# Replacements in a nanobody against a DUF211 domain-containing protein

The target, a DUF211 domain-containing protein from the TACK group: MTMKKAKISLKFEADDKRITSTIFKSLSPDNVNIPKELSFNFKLSNNCVNLQVATENDLETLISTVREVLDNMGLCVQTIMVNNNNGKN

The starting nanobody: QVQLQESGGGLVAAGGSLRLSCAASGNTDGVLTVGWYRQAPGKERELVASIQINGDTDYADSVKGRFTISRDNAKNTVYLAMASLKPEDTAVYYCAAANVFRYNGGPLPEEDYDYWGQGTQVTVSS

Predicted complex (target, then binder):
């Protein structure tokens, strides 16, 4: 029997520190539900957020979790972009 | 770049207490995990305790119930309160910091810690 291991790595980089900080906060334990069968590491450096999500045996859960993470990140970015476009002089 | 400065080491009688401090300076916004390691003569360096930014802690079995790790975010300082000290606790204690947070994986492996202090000696006399 071949063991089914998989890992997805994501790198998010932006020039605006507010964007990277918002993305980092969206990944905090209060804002995500990471299934126990997945390992999830994330790292913040200056303008960059790096994520690694891995599984020993459940590729479907890995992919659905990454999709949820990406959806959450997108909502956070949309909130920043709306606030910037509304402009406060 | 993060600089770590340990303090609070020294000589103490068995059964006594010490509190180690690890002050972080520099670009600390990305520090997500801080750990205390120790290395006794002739032994491999081992994790003693760690604390993640969400408050999750982990302890080596040999120190559970005697050591407490805590964090003061306002001072960018992590403490290791050591009580009921034994001669077996004699070691150089190192503070280490990582730009990594981990769900569901247990304590971080040593290689994930990017920044290290110079170490402080703790000696417990019988």
């Amino acid at each position: 029997m071949t063991m089914k291991k998989a890992k997805i790595s994501l790198k998010f980089e932006a020039d605006d520190k507010r964007i990277t900080s918002t993305i980092f906060k969206s990944l905090s334990p209060d804002n995500v539900n990471i299934p126990k069968e997945l390992s999830f590491n994330f790292k913040l450096s200056n303008n960059c957020v790096n994520l690694q999500v891995a599984t020993e045996n459940d590729l479907e859960t890995l992919i659905s979790t990454v999709r949820e993470v990406l959806d959450n990140m997108g909502l956070c970015v949309q909130t920043i972009m709306v606030n910037n476009n509304n402009g406060k002089n | 770049q993060v600089q770590l400065q340990e303090s609070g080491g020294g000589l103490v009688a068995a059964g006594g207490s010490l509190r180690l401090s690890c002050a972080a300076s520099g670009n600390t916004d990305g520090v997500l995990t801080v750990g205390w390691y120790r290395q006794a003569p002739g032994k491999e360096r081992e994790l003693v305790a760690s604390i993640q930014i969400n408050g999750d802690t982990d302890y080596a079995d040999s120190v559970k119930g005697r050591f407490t790790i805590s964090r003061d975010n306002a001072k960018n300082t992590v403490y290791l309160a050591m009580a009921s000290l034994k001669p077996e606790d004699t070691a150089v204690y190192y503070c280490a910091a990582a730009n990594v947070f981990r769900y569901n994986g247990g304590p971080l492996p040593e290689e994930d810690y990017d920044y290290w202090g110079q170490g402080t000696q703790v000696t417990v006399s019988s």

The site centres on a target strand running from Ser39 to Leu44, with Phe24 and the stretch from Leu27 to Leu38 nearby. The binder's CDR3 lies along the strand, pairing the backbones of its Phe101 and Tyr103 with those of target Phe42 and Phe40. Binder Asn104 hydrogen-bonds to the loop before the strand, and binder Asp114 forms a salt bridge with target Lys43. From CDR1, Leu32 rests against target Phe24 and Phe42.

All structures here are generated by a model, and all effects on binding are predicted from them, not measured. Residues are numbered sequentially along each chain, not by an antibody scheme. Each step makes one or more replacements in the parent, the best binder so far, and is compared with it.

1. Q: What happens when Asp29Phe in CDR1 is combined with Asn99Arg, Phe101Tyr and Tyr103Arg in CDR3? A: Predicted affinity falls, and the parent stays. The variant cannot be placed reliably on the target, so its contacts are unknown. In the parent, Tyr103 lies against target Pro29, Val32, Ile34, Phe40 and Phe42. A charged arginine may suit that nonpolar surface poorly, but any of the four replacements could contribute.

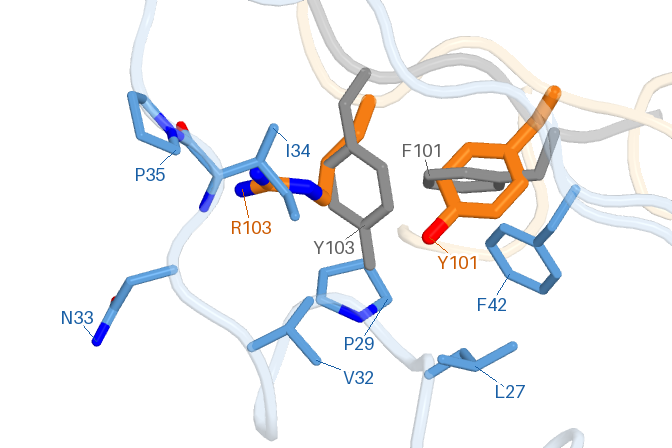
Tyr103Arg and Phe101Tyr, laid onto the parent's pose near target Pro29, Ile34 and Phe42, with old side chains gray, new ones orange and target residues blue. These views use one predicted model apiece and draw its polar contacts as dashes; some don't hold up in repeat predictions, and the text doesn't count them.

2. Q: What does Asn99Glu in CDR3 do alone? A: It is predicted to weaken binding and is dropped. Asn99 only grazes target Phe42, Lys43 and Leu44. An acid might seem a natural partner for that lysine, but no dependable pose emerges, and the old contacts do not explain the loss.

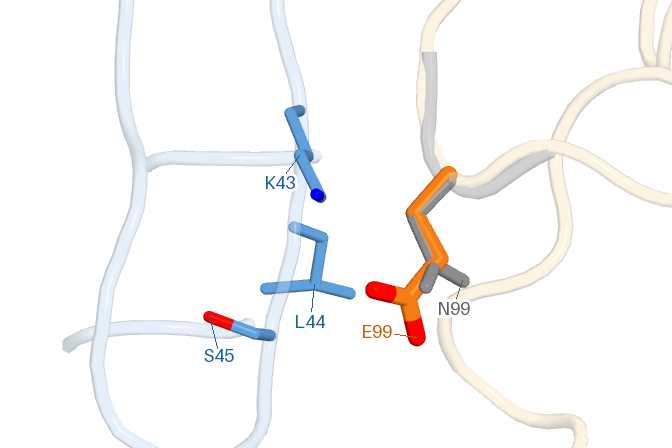
Asn99Glu, laid onto the parent's pose beside target Lys43, Leu44 and Ser45.

3. Q: How does the binder fare with Tyr103Met? A: Its predicted affinity falls, so tyrosine stays. Besides its nonpolar packing, Tyr103 hydrogen-bonds to the backbone of target Leu27 and Ser28. Methionine is hydrophobic but flexible, with neither ring nor hydroxyl. Its placement is uncertain, leaving open which difference matters.

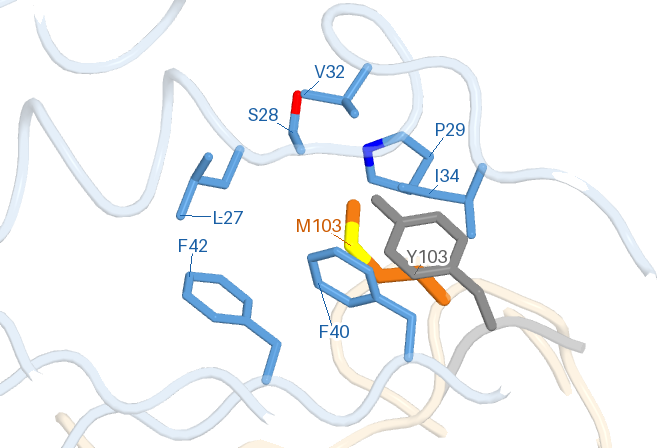
Tyr103Met among target Leu27, Pro29, Val32, Ile34 and Phe40.

4. Q: And what of a smaller side chain there, Tyr103Thr? A: Predicted affinity is about unchanged, and the parent is retained. Threonine keeps the backbone pairing with target Phe40 and adds a hydrogen bond to that backbone, while the tyrosine's packing disappears. Elsewhere, binder Ile53 gains contact with target Pro29, and binder Phe101 with target Phe40. Asn104 loses its bond to target Pro35, and Asp114 its salt bridge. Gains and losses may cancel, and a ring at 103 appears dispensable.

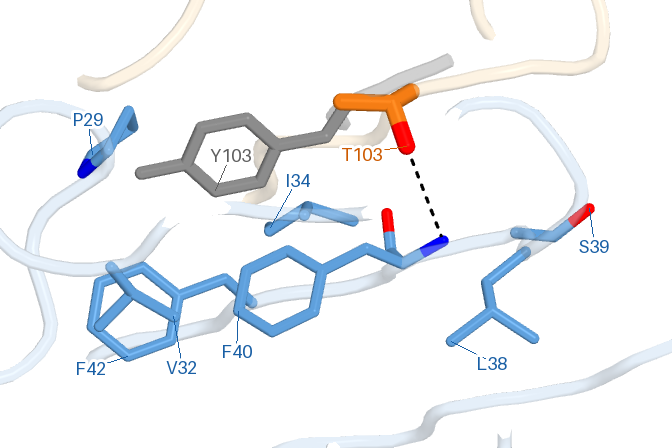
Tyr103Thr with target Val32, Ile34, Ser39 and Phe40.

5. Q: What follows from Val100Thr, Phe101Tyr, Arg102Ser and Tyr103Ile, consecutive replacements in CDR3? A: Predicted affinity rises, and this design becomes the parent. Thr100 lies against target Lys43 as valine did. Tyr101 keeps the phenylalanine's contacts, adds packing with target Phe40 and hydrogen-bonds to the backbone of target Leu27, formerly a partner of Tyr103. Ser102 trades packing against target Asn41 for a bond to the backbone of target Phe40. Ile103 retains the backbone pairing and touches target Ile34 and Phe40. Position 101 seems to take over part of the role of 103, though no single replacement can be credited.

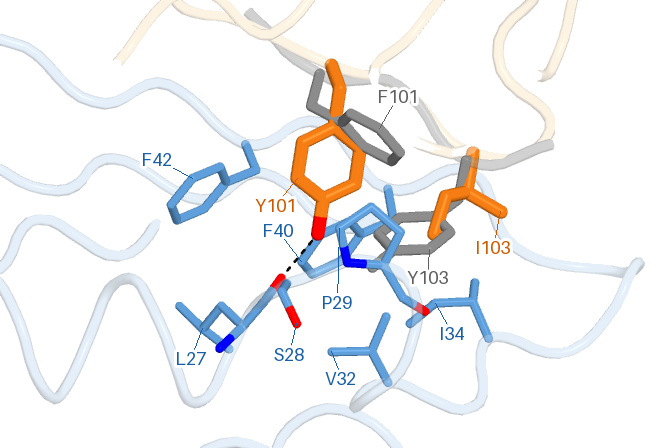
Tyr103Ile and Phe101Tyr with target Leu27, Pro29, Ile34, Phe40 and Phe42.

6. Q: What is the effect of removing a CDR1 charge with Asp29Asn? A: Predicted affinity holds about level, and Asp29 stays. Either side chain merely brushes target Phe24, which suggests that the charge matters little at this edge of the interface.

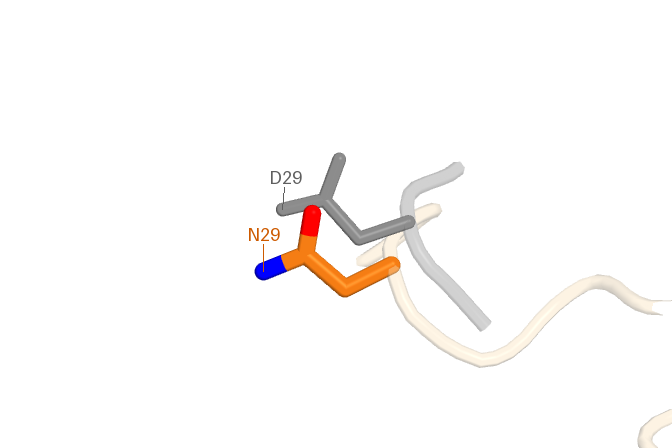
Asp29Asn, with no target residue close enough to be drawn.

7. Q: How do Thr100Phe, Ser102Asn, Ile103Val and Asp112Asn act together in CDR3? A: They are predicted to weaken binding greatly and are discarded. The set puts a bulky ring where threonine met target Lys43, alters the serine bonded to target Phe40 and shortens the side chain against target Ile34. Binder Asp112 had only a glancing contact with target Asn41. Without a trustworthy pose, these effects cannot be separated.

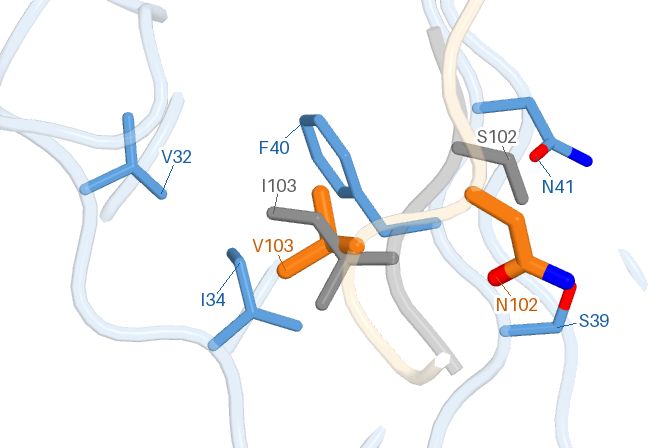
Ile103Val and Ser102Asn near target Ile34, Phe40 and Asn41.

8. Q: What comes of Ile53Val in CDR2 with Tyr101Leu, Ser102Met and Ile103Phe? A: Predicted affinity falls steeply, leaving the parent in place. Ile53 and Tyr101 both rested on target Pro29, and leucine and methionine cannot reproduce the hydroxyl bonds of Tyr101 and Ser102. Disturbing those contacts is a plausible cause, but the variant has no settled position in which to check it.

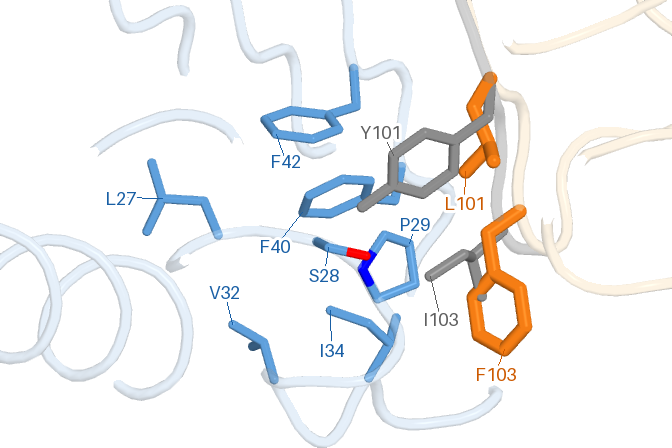
Tyr101Leu and Ile103Phe with target Leu27, Pro29, Ile34, Phe40 and Phe42.

9. Q: What does Ser102Asn do by itself? A: This replacement is predicted to weaken binding sharply and is not kept. Serine hydrogen-bonds to the backbone of target Phe40, whereas the asparagine variant cannot be located with confidence. This change could be enough to account for step 7. Size alone is an unlikely reason, since the starting design accommodates arginine here. The amide's geometry may instead fit poorly beside the paired strands.

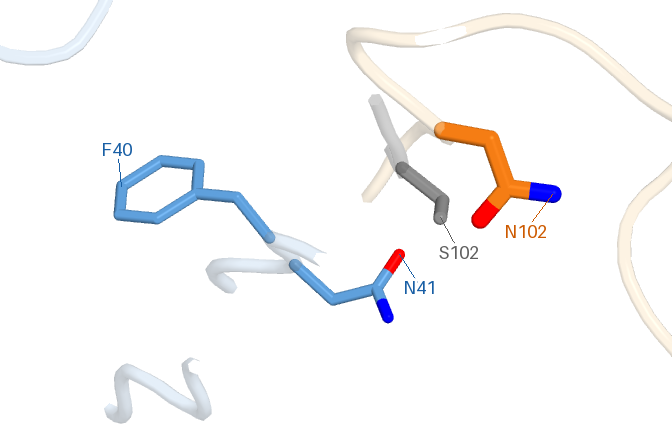
Ser102Asn beside target Phe40 and Asn41.

10. Q: Where do Leu32Ile in CDR1 and Thr100Ile, Tyr101Ser and Ile103Val in CDR3 take the design? A: Predicted affinity falls a long way, and none is carried forward. Binder Leu32 lay against target Phe24 and Phe42, and the Tyr101 ring covered target Pro29, Phe40 and Phe42. Serine is too small to cover that surface, which may contribute, but the pose is unresolved and the side chains facing target Lys43 and Ile34 change too.

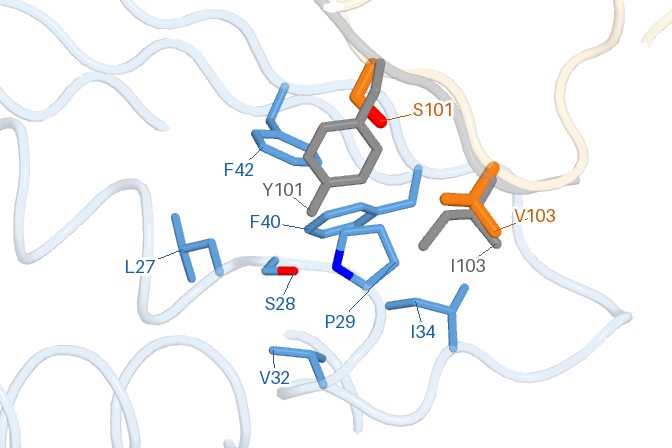
Tyr101Ser and Ile103Val among target Pro29, Ile34, Phe40 and Phe42.

11. Q: What happens with Asp29Phe alone? A: There is no appreciable change in predicted affinity, and the parent stands. Aspartate scarcely reached target Phe24, while the new ring packs against both target Phe24 and Leu44. The chemistry looks well matched, yet an added contact need not bring a predicted gain.

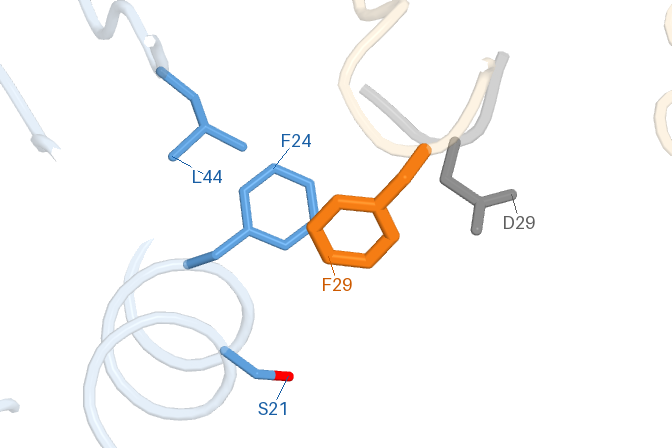
Asp29Phe with target Ser21, Phe24 and Leu44.

12. Q: How does the binder respond to Asp29Gly, Thr100Asn, Ser102Lys and Asn104Ser? A: With a large fall in predicted affinity, so the set is dropped. No reliable complex emerges. In the parent, Asn104 bonds to the backbone of target Pro35 and Leu38, which a shorter serine might not reach. Lysine also replaces the small hydroxyl side chain beside target Phe40. Both are suspects, but neither is isolated.

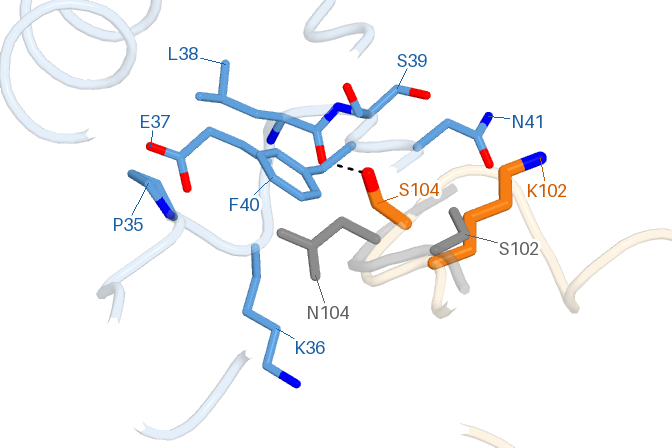
Asn104Ser and Ser102Lys along target Pro35, Leu38, Phe40 and Asn41.

13. Q: What does the polar replacement Ile53Thr do in CDR2? A: It leaves predicted affinity much the same, and isoleucine remains. Ile53 leans on target Pro29, while threonine makes no consistent contact with the target. That packing therefore seems to contribute little.

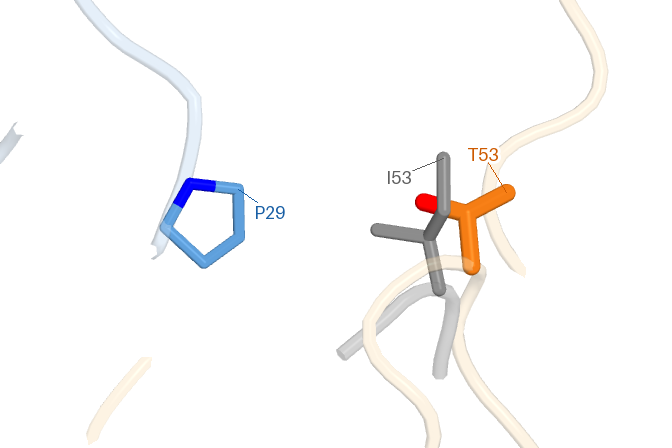
Ile53Thr near target Pro29.

14. Q: What if one ring is exchanged for another, with Tyr101His? A: Predicted affinity falls, and the parent keeps Tyr101. Tyrosine spans target Pro29, Phe40 and Phe42 and bonds to target Leu27, while the histidine's position is uncertain. Phenylalanine sits here in the starting design without a hydroxyl, so the likelier difficulty is a smaller, more polar ring on a hydrophobic patch.

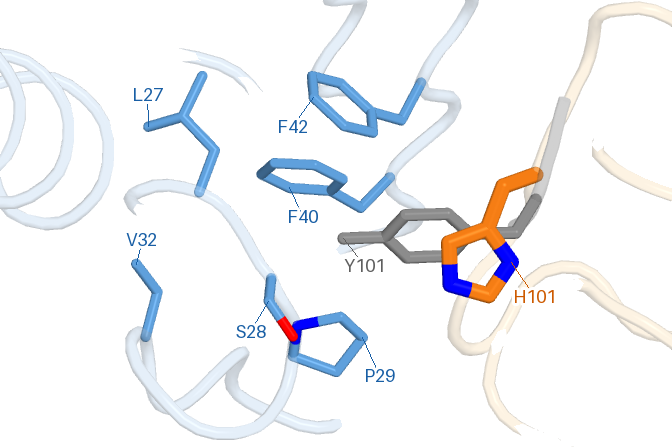
Tyr101His with target Leu27, Pro29, Phe40 and Phe42.

15. Q: What results from Ile53Met, Tyr101His, Ile103Leu and Asn104Gln together? A: The combination is predicted to weaken binding severely and is set aside. His101 is already unfavorable alone, and glutamine's extra length may misalign the amide that bonded to target Pro35 and Leu38. With no credible pose, little can be said about the methionine or leucine.

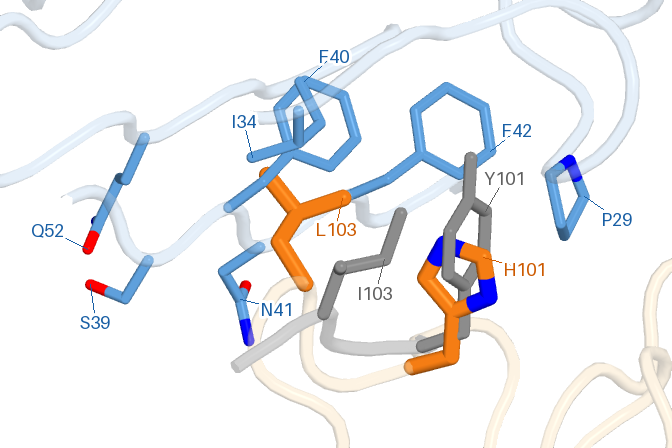
Ile103Leu and Tyr101His, laid onto the parent's pose near target Pro29, Ile34, Phe40 and Phe42.

16. Q: What does Ile103Leu do on its own? A: It is predicted to strengthen binding and enters the parent. Like isoleucine, leucine nestles against target Ile34 and Phe40 and pairs with the Phe40 backbone. Elsewhere, binder Asn104 gains packing with target Lys36, and binder Thr100 loses it with target Lys43. The different branching may shift the loop a little, but the contacts do not clearly explain the gain.

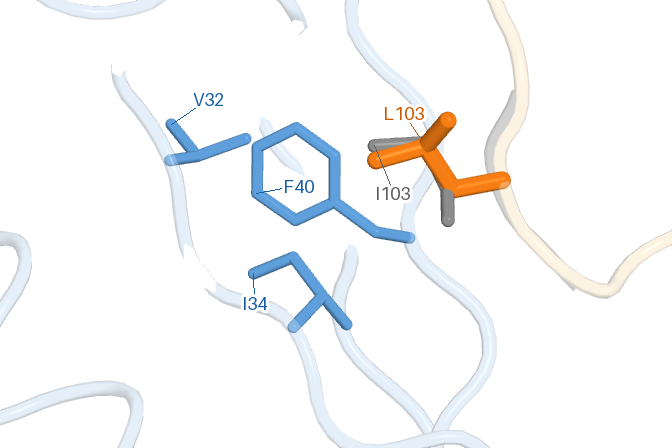
Ile103Leu beside target Val32, Ile34 and Phe40.

17. Q: How do Gly30Arg in CDR1 and Ala98Gly, Asn99Arg and Leu103Ile in CDR3 work out? A: Predicted affinity rises, and all four are carried forward, including the return to Ile103. Gly30 hardly met target Leu44, whereas Arg30 lies against target Phe24 and Leu44. Arg99 keeps the backbone bond that Asn99 makes to target Leu44 in the parent and adds packing there. Position 98 has no steady target contact before or after, and 103 keeps its partners. Binder Thr100 gains a bond to the backbone of target Phe42 and, along with binder Asp112, now packs against target Lys43. The Asp114 salt bridge and the contact of Asn104 with target Lys36 are lost. The arginines' long aliphatic stems may help by covering nonpolar surface, but the gain belongs to the set.

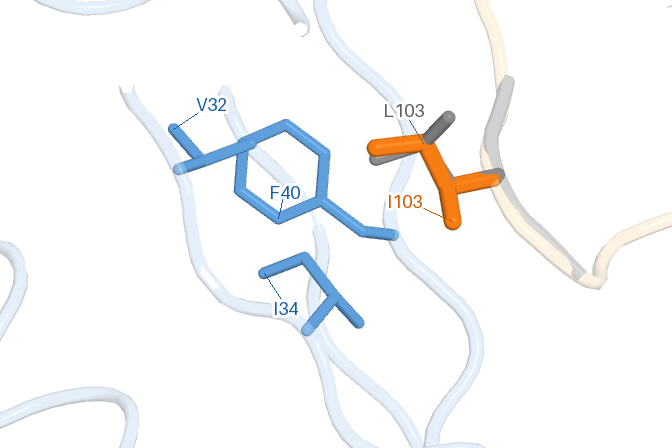
Leu103Ile with target Val32, Ile34 and Phe40.

18. Q: What about Leu108Arg, farther along CDR3? A: This replacement is predicted to strengthen binding, giving a new parent. Leucine only skimmed target Asn41, while arginine both packs against it and hydrogen-bonds to it. Binder Ser102 switches its hydrogen bond from the backbone of target Phe40 to that same Asn41, and binder Arg30 gains a bond to target Ser21. A long hydrogen-bond donor probably suits the target's amide better than leucine does.

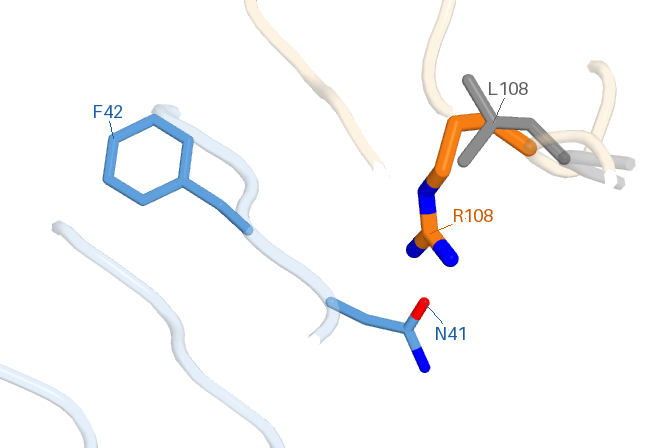
Leu108Arg next to target Asn41 and Phe42.

19. Q: What is the effect of Asn104Gly in CDR3? A: Predicted affinity falls sharply, and asparagine stays. Asn104 bonds to the backbone of target Pro35 and Leu38 and rests against target Ser39. Glycine retains only faint contact with target Leu38 and Ser39. The amide likely anchors this end of the paired segment, and glycine's flexibility may add to the cost.

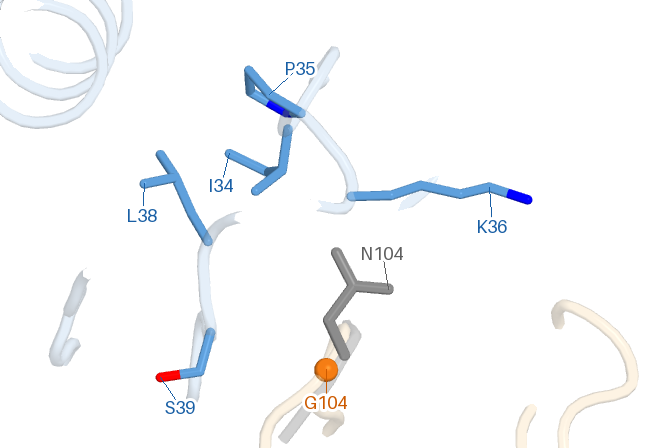
Asn104Gly with target Pro35, Lys36, Leu38 and Ser39.

The best design overall is the one made in step 18: QVQLQESGGGLVAAGGSLRLSCAASGNTDRVLTVGWYRQAPGKERELVASIQINGDTDYADSVKGRFTISRDNAKNTVYLAMASLKPEDTAVYYCAAGRTYSINGGPRPEEDYDYWGQGTQVTVSS

Relative to the start, it carries Gly30Arg, Ala98Gly, Asn99Arg, Val100Thr, Phe101Tyr, Arg102Ser, Tyr103Ile and Leu108Arg. Its predicted affinity is far higher, and its interface is modelled with confidence.

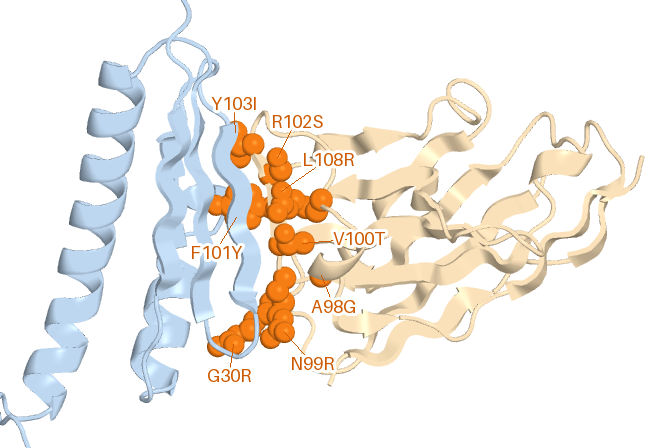
The whole final complex, with the target pale blue, the binder pale orange and side chains that differ from the start as orange spheres.

What does this target want from a binder? The predictions favor a CDR3 that pairs with its strand, joining the backbones of binder positions 99, 101 and 103 to target Leu44, Phe42 and Phe40. At 101 they favor a large aromatic ring over target Pro29, Phe40 and Phe42, with tyrosine also reaching the backbone of target Leu27. At 103 they favor leucine or isoleucine against target Ile34 and Phe40, with leucine ahead in the only direct comparison.

Around that core, the favored polar partners are binder Asn104 for the target's loop backbone, Ser102 and Arg108 for target Asn41, and Thr100 and Asp112 for target Lys43, with which the aspartate forms a salt bridge. Binder Arg30, Leu32 and Arg99 together cover target Phe24 and Leu44, though their separate contributions are untested. The single replacements at binder positions 29 and 53 make little difference.

The predictions argue most strongly against asparagine at binder position 102 and glycine at 104, and also against glutamate at 99, histidine at 101 and methionine at 103.